Q: What surface of the target, a thymidylate kinase-like domain-containing protein from Bacillales, does this nanobody cover?

Target: MTTRPKQLIIIDGMPGSGKTTCASSAAELLTSRGVANRCILELEENHPLFIRGYEFTSLADEDQAELFTIQLEAVFRRFVEERLGSGDEVTVIESVLFQDAVSCAHHMGMALPELIKLTASLQEILAALNPVLIYFYQPDVEAQWRFICSVRGNEWGPVSLHTDEDFREAAALWSGSQAFVRSVVDVWDIPKLVIENKDYRWAEYKQRVGGFIEEQVINVY

Starting nanobody: QVQLQESGGGLVQAGGSLRLSCAASGSILIIYSMGWYRQAPGKQRELVAVIEGGSTKYADSVKGRFTISRDNAKNTVYLQMDSLRPEDTAVYYCNAELFSSIIDGYWGQGTQVTVSS

This is the structural model for those sequences.
């Protein structure tokens, strides 16, 4: 009765969704309520969920897809074991499950049956941490890329996004992966909050996230 | 998938100049930033320059001598290397970092730069 089960808050969505700010705010809320927590942002130095030391050029290649899956499952299992043994009651992660792992595999050409198996495997591994999900869905992916460029500029390594066609191409890539991820999110039987960002009402979204965490994480125990 | 092709390496005398090119092809919209790294024999690979959005960053050892730039119409990033020194001798690698951090980014095959005294 005195031992609180570990919980995991997953904050995810495509690039530019405000996930980092959301994750930091979630950790601040938990701390303000006396809940021991660890917030692991995407840009964490030596991130525990990242694969390093391997070169992947295409996940349409079955051998590379298998290696990617094996390595990713291994880091996720080590993460879960480490978090279960930690002093933290709640762990917050952002971006790494869907934006990073699943969308990366999709964009690098992993065949759909293998992507389904990978996604299901990661969900099963994370189940020991009693996950809840906050997912930012972007109904208008083209508008999202125009927003990203309005904040970060139009020039990205070798890429320049200026014409309507440029934005349509970016939208096509990310709409494909987001459609797959949404299908997984819709049927995932865990507590979840899906925020559909039609109008960039960040203050309203922050209040909804806070209420969800109160209801599903803080007030449950 | 993304492919990176470097070119422009070679043999040059100290004080000379070279311009390296890295052409990106394939699914280039997954690239977040581009950079140049180098590896001398027996040494670890080290950052030389990176370009990310409107920002550039350089290793201290090359500041003022090397310039990273891009031509987005050709999906190409350049490294202009001026005032070359024998200690700049290395294999130079183009690197692309991805929006997803889950794996290491893509690497080119490398191009040799040799600076003779």
């Amino acid at each position: 009765m005195t031992t609180r089960p570990k919980q995991l808050i997953i904050i995810d969505g495509m690039p530019g969704s405000g996930k980092t700010t959301c994750a930091s705010s979630a950790a601040e809320l938990l701390t303000s309520r006396g809940v021991a927590n660890r917030c692991i942002l995407e840009l964490e130095e030596n991130h525990p969920l990242f694969i390093r030391g391997y070169e992947f050029t295409s996940l349409a290649d079955e051998d590379q897809a298998e290696l990617f899956t094996i390595q990713l499952e291994a880091v996720f299992r080590r993460f879960v074991e480490e978090r279960l043994g930690s002093g933290d009651e709640v762990t917050v992660i952002e971006s790494v499950l869907f934006q990073d792992a699943v969308s990366c595999a999709h964009h690098m050409g992993m065949a759909l049956p293998e992507l389904i198996k990978l996604t299901a495997s990661l969900q099963e591994i994370l189940a020991a941490l009693n996950p809840v999900l906050i997912y930012f869905y972007q109904p208008d992916v083209e508008a999202q890329w125009r927003f990203i460029c309005s904040v970060r500029g139009n020039e990205w390594g070798p890429v320049s996004l200026h014409t309507d066609e440029d934005f349509r191409e970016a939208a096509a890539l990310w709409s494909g992966s987001q459609a797959f991820v949404r299908s997984v999110v819709d049927v995932w039987d865990i507590p979840k909050l899906v925020i559909e960002n039609k109008d960039y009402r960040w203050a309203e979204y922050k209040q909804r996230v806070g209420g969800f965490i109160e209801e599903q994480v803080i007030n449950v125990y | 998938q993304v492919q990176l092709q470097e070119s422009g390496g070679g043999l040059v005398q100290a004080g000379g100049s070279l311009r390296l090119s890295c052409a990106a092809s394939g699914s280039i919209l997954i690239i977040y930033s581009m950079g140049w790294y180098r590896q001398a024999p027996g040494k670890q690979r080290e950052l030389v320059a990176v370009i990310e959005g409107g920002s550039t960053k350089y290793a201290d050892s090359v500041k003022g001598r090397f310039t990273i730039s891009r031509d987005n119409a050709k999906n190409t990033v350049y490294l202009q290397m001026d005032s070359l020194r024998p200690e700049d001798t290395a294999v130079y690698y183009c690197n692309a970092e991805l929006f997803s951090s889950i794996i290491d980014g893509y690497w080119g095959q490398g191009t040799q730069v040799t600076v003779s005294s």

A: It covers a patch of helices and loops. CDR3 lies against a hydrophobic site formed by target Phe50, Phe68, Leu72 and Cys104, and reaches an aromatic group of target Trp145, Trp156 and Trp174. CDR1 and part of the framework rest on the target loop around Pro158. All structures and binding changes here are computed by a model, not measured.

Q: Binder Tyr32 grazes target Arg152, Trp156 and Gly157, while binder Ile102 sits in the hydrophobic site. Is Y32W/I102W good or bad for binding?

A: Very bad, by prediction. The model finds no convincing placement for this candidate. Tryptophan may be too bulky at position 102, though either edit could be responsible.

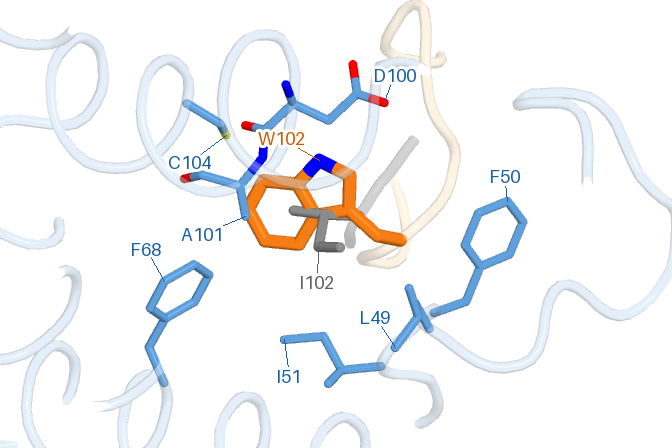
I102W among target Phe50, Phe68 and Cys104, with the old side chain gray, the new one orange and target residues blue. Throughout, dashed lines are the polar contacts of just the one model drawn; the text follows the consensus of the predictions, so the two can differ.

Q: Binder Ile102 also touches target Asp100 and Ala101, and its backbone hydrogen-bonds to that of target Ile51. Could I102L alone weaken the interaction?

A: Yes, it is predicted to weaken it, and the binding geometry becomes uncertain. Leucine has the same size and oily character but branches farther from the backbone, which suggests that shape matters here.

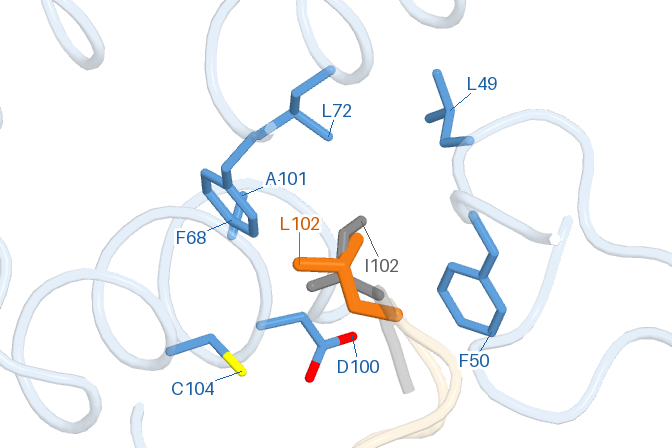
I102L beside target Phe50, Phe68 and Leu72.

Q: Binder Phe99 lies against target Pro15 and the tryptophan group, and binder Ser101 against target Phe50. Does F99M/S101H/I102D hold the target more firmly than the start does?

A: No, much less firmly in the model, with no reliable complex. Burying a charge in the hydrophobic site is a plausible cost, as is losing an aromatic ring, but the effects cannot be separated.

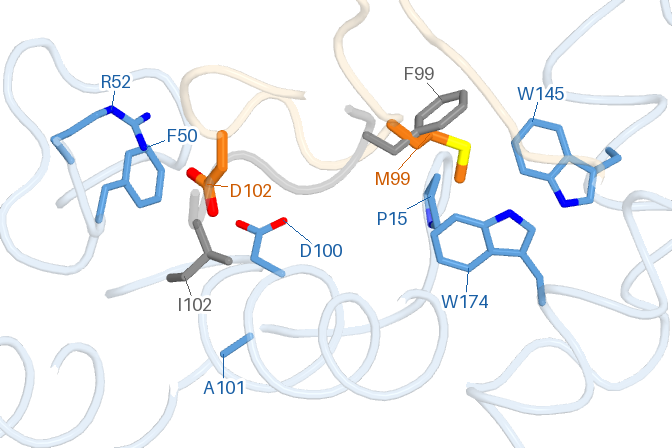
I102D and F99M laid onto the earlier design's pose, near target Phe50, Asp100, Trp145 and Trp174.

Q: Binder Ile103 contacts target Ile51, Phe56, Phe68, Cys104 and Met108. Does I103L tend to improve or spoil binding?

A: It is expected to spoil it. No trustworthy contacts emerge, but this position may prefer branching next to the backbone, which helps hold a chain extended.

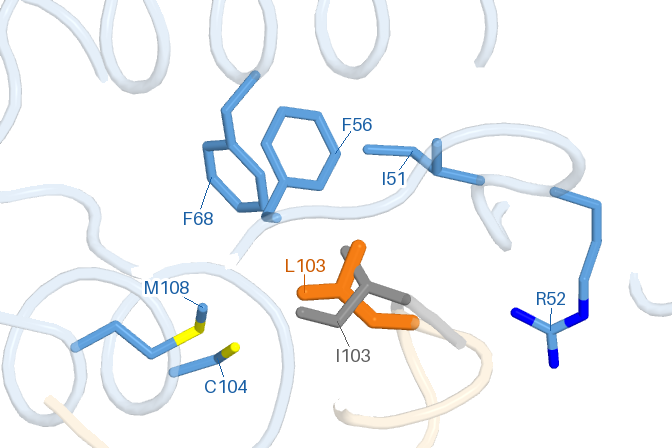
I103L among target Ile51, Phe56, Phe68 and Met108.

Q: Binder Gly53, in CDR2, only brushes target Glu155. What follows from G53E/S101T/I103F?

A: Decline, as predicted, and the nanobody has no settled position. Glutamate could repel target Glu155, or phenylalanine could crowd its neighbours; neither is tested alone.

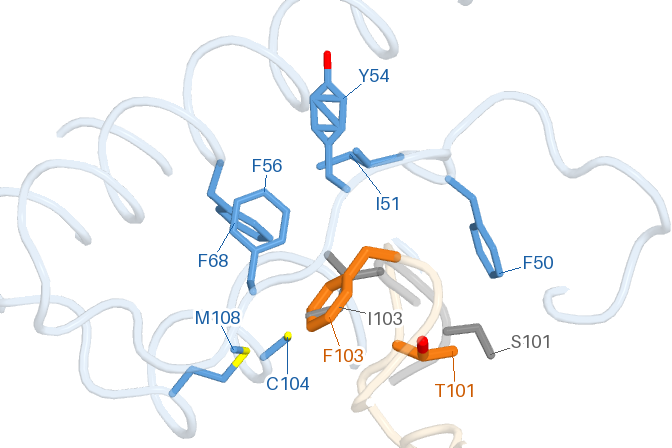
I103F and S101T near target Phe50, Phe56 and Phe68.

Q: Binder Ile30, in CDR1, leans on target His107. Say whether I30L/S101Y/I102V raises binding.

A: It doesn't; predicted binding falls sharply, with no dependable arrangement to inspect. Valine may underfill the hydrophobic site, but the other edits could matter as much.

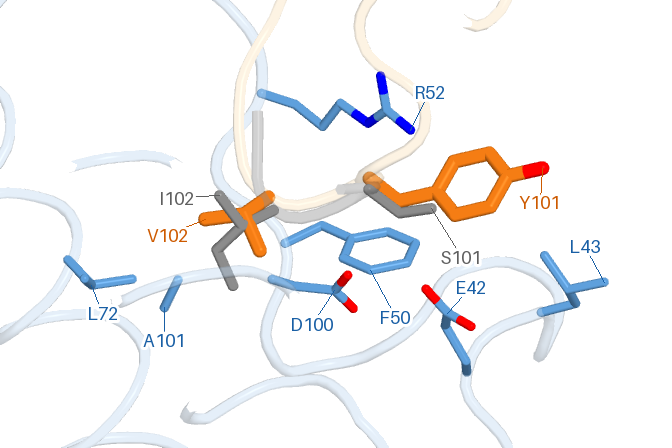
I102V and S101Y near target Glu42, Phe50 and Leu72.

Q: Binder Leu29 touches target Val159 and Glu169, and binder Ser100 hydrogen-bonds to the backbone of target Asp100. Good or bad for binding: L29K/S100L/S101G?

A: Bad, according to the model, which cannot place this candidate with confidence. Leucine cannot make serine's side-chain hydrogen bond, and glycine may loosen CDR3. The start remains the best design so far.

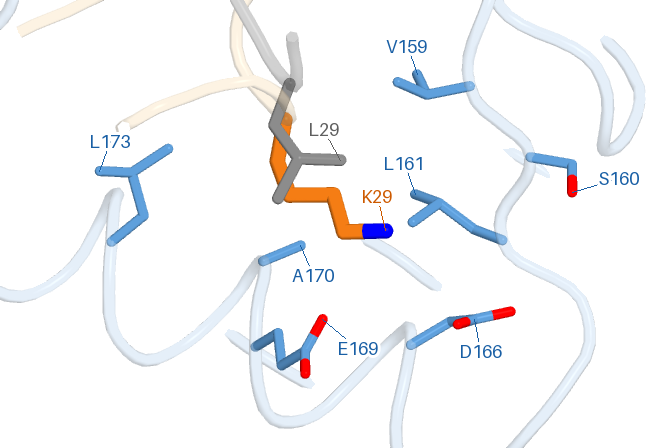
L29K beside target Val159, Glu169 and Ala170.

Q: The binder's own Ile51, in CDR2, has no steady target contact. Binder Ser101 touches target Phe50 and bonds through its backbone to target Arg52. Could I51L/S101R weaken the interaction?

A: Unlikely; it is predicted to strengthen it, and both edits carry forward. Binder Arg101 keeps those contacts and reaches target Glu42, while binder Leu51 skims target Gly157. At target Glu155, a salt bridge from binder Arg70 replaces a hydrogen bond from binder Asn72. The added reach toward an acidic residue may help, though neither edit is isolated.

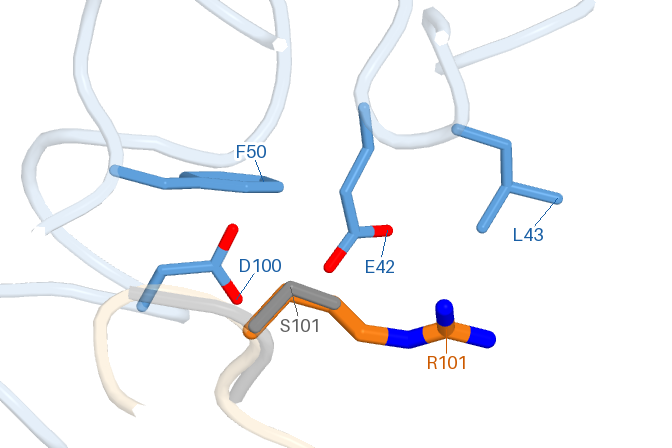
S101R beside target Glu42, Leu43 and Phe50.

Q: Binder Asp104 makes a salt bridge with target Arg52 and hydrogen-bonds to the backbone of target Gly53. Binder Leu29 now also meets target Ala170. Does L29F/L51I/D104E bind more firmly than the best design so far?

A: No, less firmly, by prediction. The nanobody shifts: its Phe29 and Ile51 find no steady partner, and its Glu104 touches target Arg52 without either bond. CDR1 makes new contacts but gives up ones with target His107 and Pro158. Phenylalanine may fit poorly where leucine sat, though any of the edits could drive the shift.

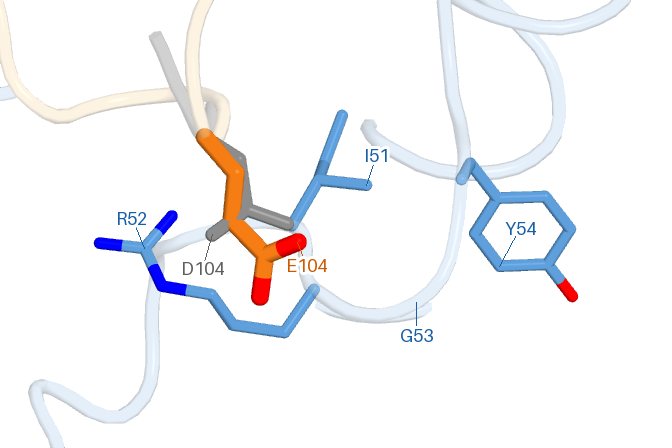
D104E near target Arg52, Gly53 and Tyr54.

Q: In the best design so far, binder Ile28 touches target Val159, binder Tyr32 touches target Arg152, and binder Ile102 still occupies the hydrophobic site. Does I28Y/Y32R/I102R improve or spoil binding?

A: It is predicted to spoil it badly, leaving no credible complex. One new arginine would face a like charge and the other would replace a side chain in oily surroundings, so both are suspects.

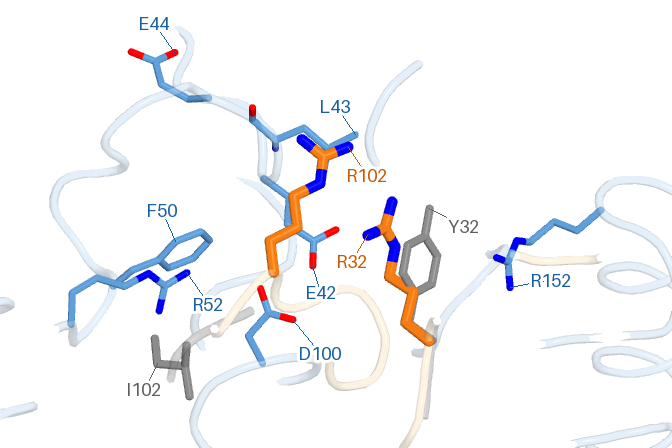
I102R and Y32R laid onto the earlier design's pose, near target Glu42, Phe50 and Arg152.

Q: Binder Phe99 meets the target's tryptophans, binder Arg101 meets target Glu42 and Phe50, and binder Ile103 spans target Ile51 to Met108. What verdict describes F99W/R101P/I103V?

A: Improvement, in the model, and all three are kept. Binder Trp99 retains the aromatic contacts and adds target Ile148 and Arg152. Binder Pro101 keeps arginine's partners, so a positive charge seems unnecessary there. Binder Val103 holds target Ile51, Phe56 and Phe68 but loses Cys104, Met108 and the backbone bond to Arg52. A broader ring and a stiffer loop may together outweigh those losses.

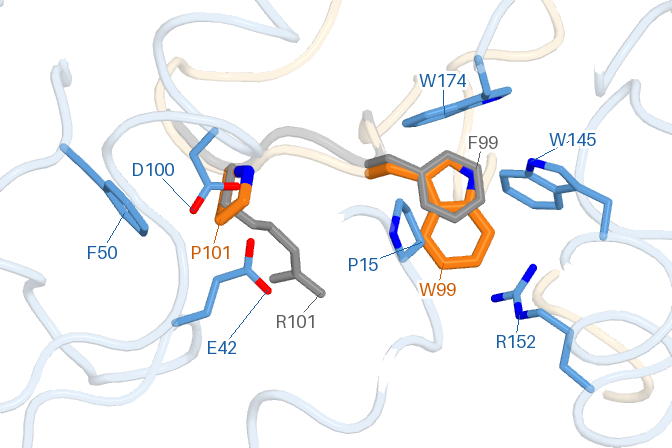
F99W and R101P among target Glu42, Phe50, Trp145 and Trp174.

Q: Binder Ile28 now rests on target Pro158, and binder Gly53 lightly touches target Arg152, Glu155 and Trp156. Say whether I28F/G53D/I102S raises binding.

A: It doesn't; computed binding drops steeply, and no clear placement emerges. Serine may leave too much of the hydrophobic site empty, and aspartate could repel target Glu155.

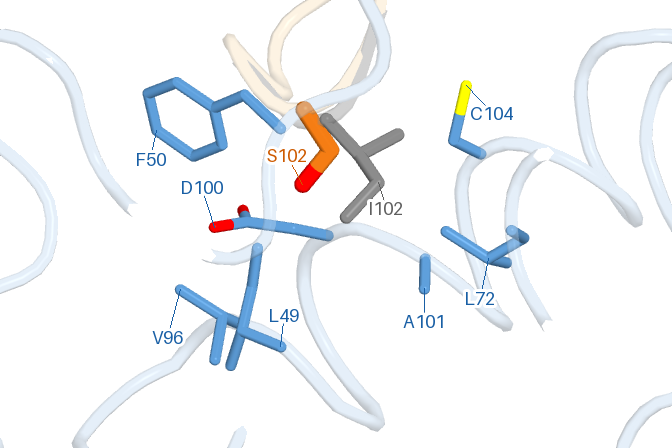
I102S among target Phe50, Leu72 and Ala101.

Q: Binder Glu97 has no steady target partner, binder Ile102 remains in the hydrophobic site, and binder Asp104 keeps its salt bridge. Is E97Q/I102T/D104E good or bad?

A: Good, by prediction, making this the best design so far. Binder Thr102 still touches target Phe68, Ala101 and Cys104, and adds hydrogen bonds to the backbones of target Asp100 and Ala101. Binder Glu104 loses the salt bridge but keeps the bond to target Gly53, and binder Gln97 stays out of contact. Binder Arg45 gains a salt bridge with target Glu55. Threonine may suit the site by combining a hydroxyl, which valine lacks, with a methyl, which serine lacks, but all three residues come with other edits.

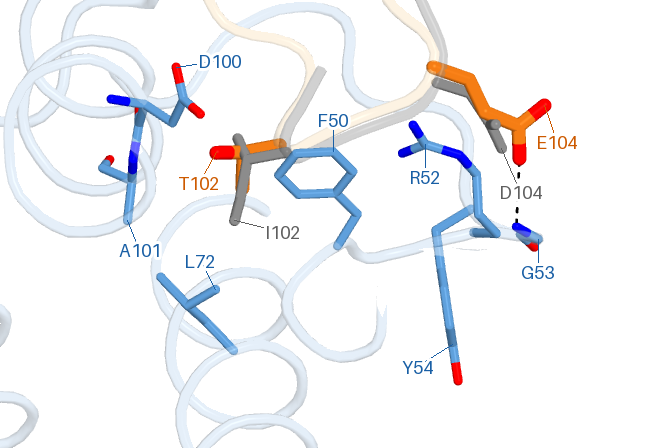
I102T and D104E near target Arg52, Gly53, Asp100 and Ala101.

Q: Binder Leu29 touches target Glu169, binder Trp99 the aromatic group, and binder Pro101 target Glu42, Phe50 and Asp100. Could L29V/W99M/P101D weaken the interaction?

A: Yes, it is expected to weaken it greatly, and the model cannot settle on a complex. Aspartate would sit near two target acids, and methionine would give up the broad ring; either could explain it.

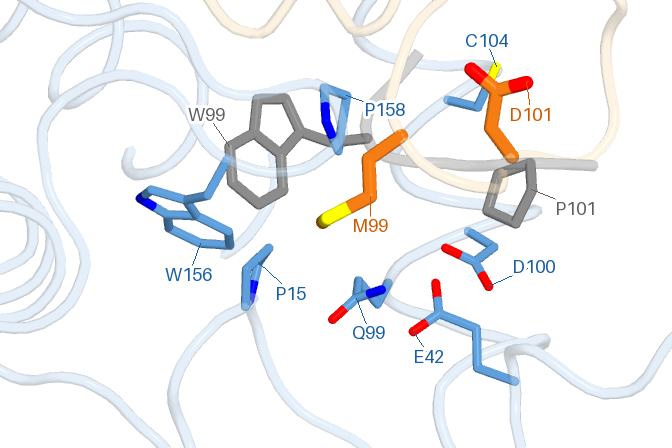
W99M and P101D near target Pro15, Glu42, Asp100 and Trp156.

Q: W99F/P101R/T102M restores two earlier residues and replaces the threonine bonded to the target's backbone. Is the target held more firmly than by the best design so far?

A: No, far less firmly in the prediction. Binder Phe99 keeps the aromatic partners, and binder Met102 packs widely, reaching target Leu49, Phe50 and Leu72. However, threonine's side-chain hydrogen bonds are gone, and binder Arg101 lies close to the like-charged target Arg52. Extra packing apparently does not compensate.

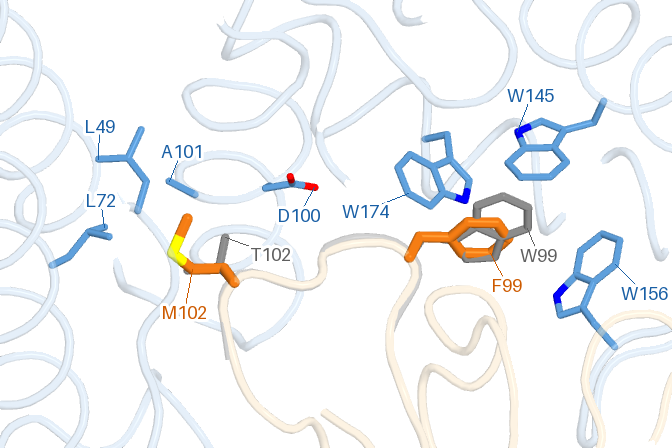
T102M and W99F among target Leu49, Leu72, Trp145 and Trp174.

Q: Binder Ser100 touches target Cys104 and still bonds to the backbone of target Asp100. Does S100I tend to improve or spoil binding?

A: It tends to spoil it in the model. Isoleucine adds contacts with target Ser103, His107 and Trp174, but the hydrogen bond disappears, and binder Leu98 loses target Met108. This lone edit suggests that the small hydroxyl is worth more than added bulk.

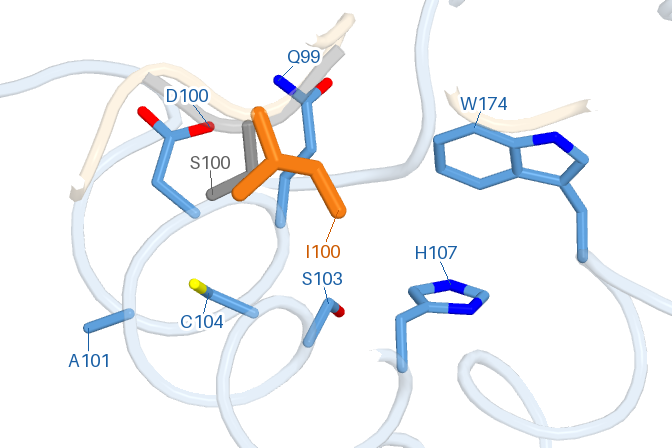
S100I beside target Asp100, Cys104, His107 and Trp174.

Q: Binder Tyr106, in CDR3, touches target Thr57 and Met108. Describe the consequence of Y106F.

A: Improvement, as computed, and the edit is kept. Phenylalanine retains both partners and adds target Phe56, Ser58, Leu59 and Cys104, while binder Gln1 gains a backbone hydrogen bond with target His107. Without its hydroxyl, the ring probably settles more closely into this largely nonpolar patch.

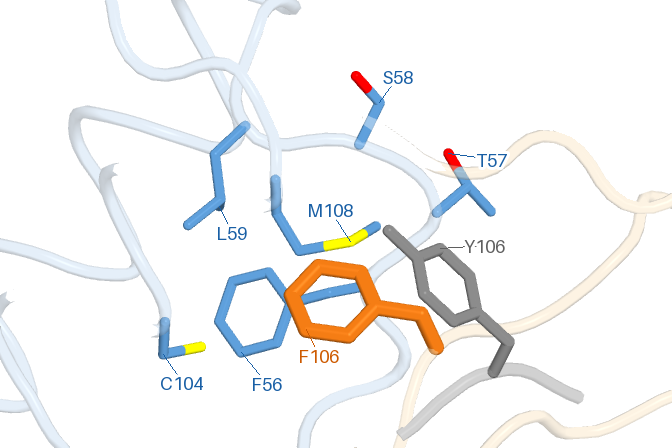
Y106F among target Phe56, Thr57, Leu59 and Met108.

Q: Which design is best overall?

A: The one carrying I51L/E97Q/F99W/S101P/I102T/I103V/D104E/Y106F. It is predicted to bind far better than the start, with a confidently modelled interface.

Final nanobody: QVQLQESGGGLVQAGGSLRLSCAASGSILIIYSMGWYRQAPGKQRELVAVLEGGSTKYADSVKGRFTISRDNAKNTVYLQMDSLRPEDTAVYYCNAQLWSPTVEGFWGQGTQVTVSS

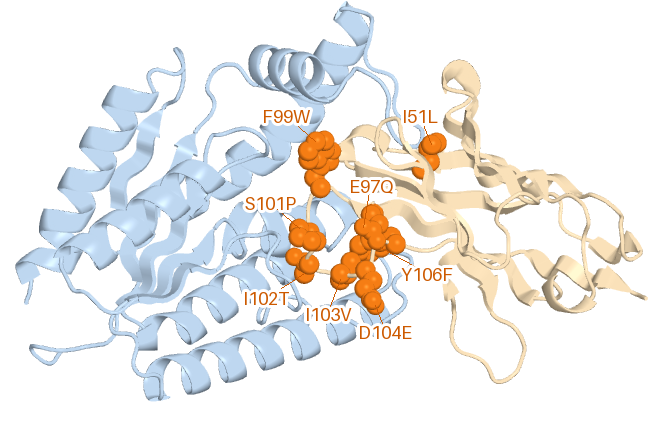
The whole final complex, with the target pale blue, the binder pale orange and side chains that differ from the start as orange spheres.

Q: What does this target want from a binder?

A: The predictions favor an interface carried by CDR3, with CDR1 in support. Single edits give the clearest evidence: a small hydrogen-bonding serine at binder position 100, phenylalanine over tyrosine at 106, and isoleucine over leucine at 102 and 103.

Combined edits point to a large aromatic at binder position 99, proline at 101, and compact residues branched next to the backbone at 102 and 103: threonine, which both packs and hydrogen-bonds, followed by valine. An acidic residue at binder position 104 stays against target Arg52, though a salt bridge there seems dispensable.

The predictions disfavor candidates with bulky or charged residues at binder position 102, methionine at 99, aspartate at 101, phenylalanine at 103, or hydrophobic bulk at 100. On this surface, shape and hydrogen bonds to the target's backbone appear to matter more than simply touching more residues.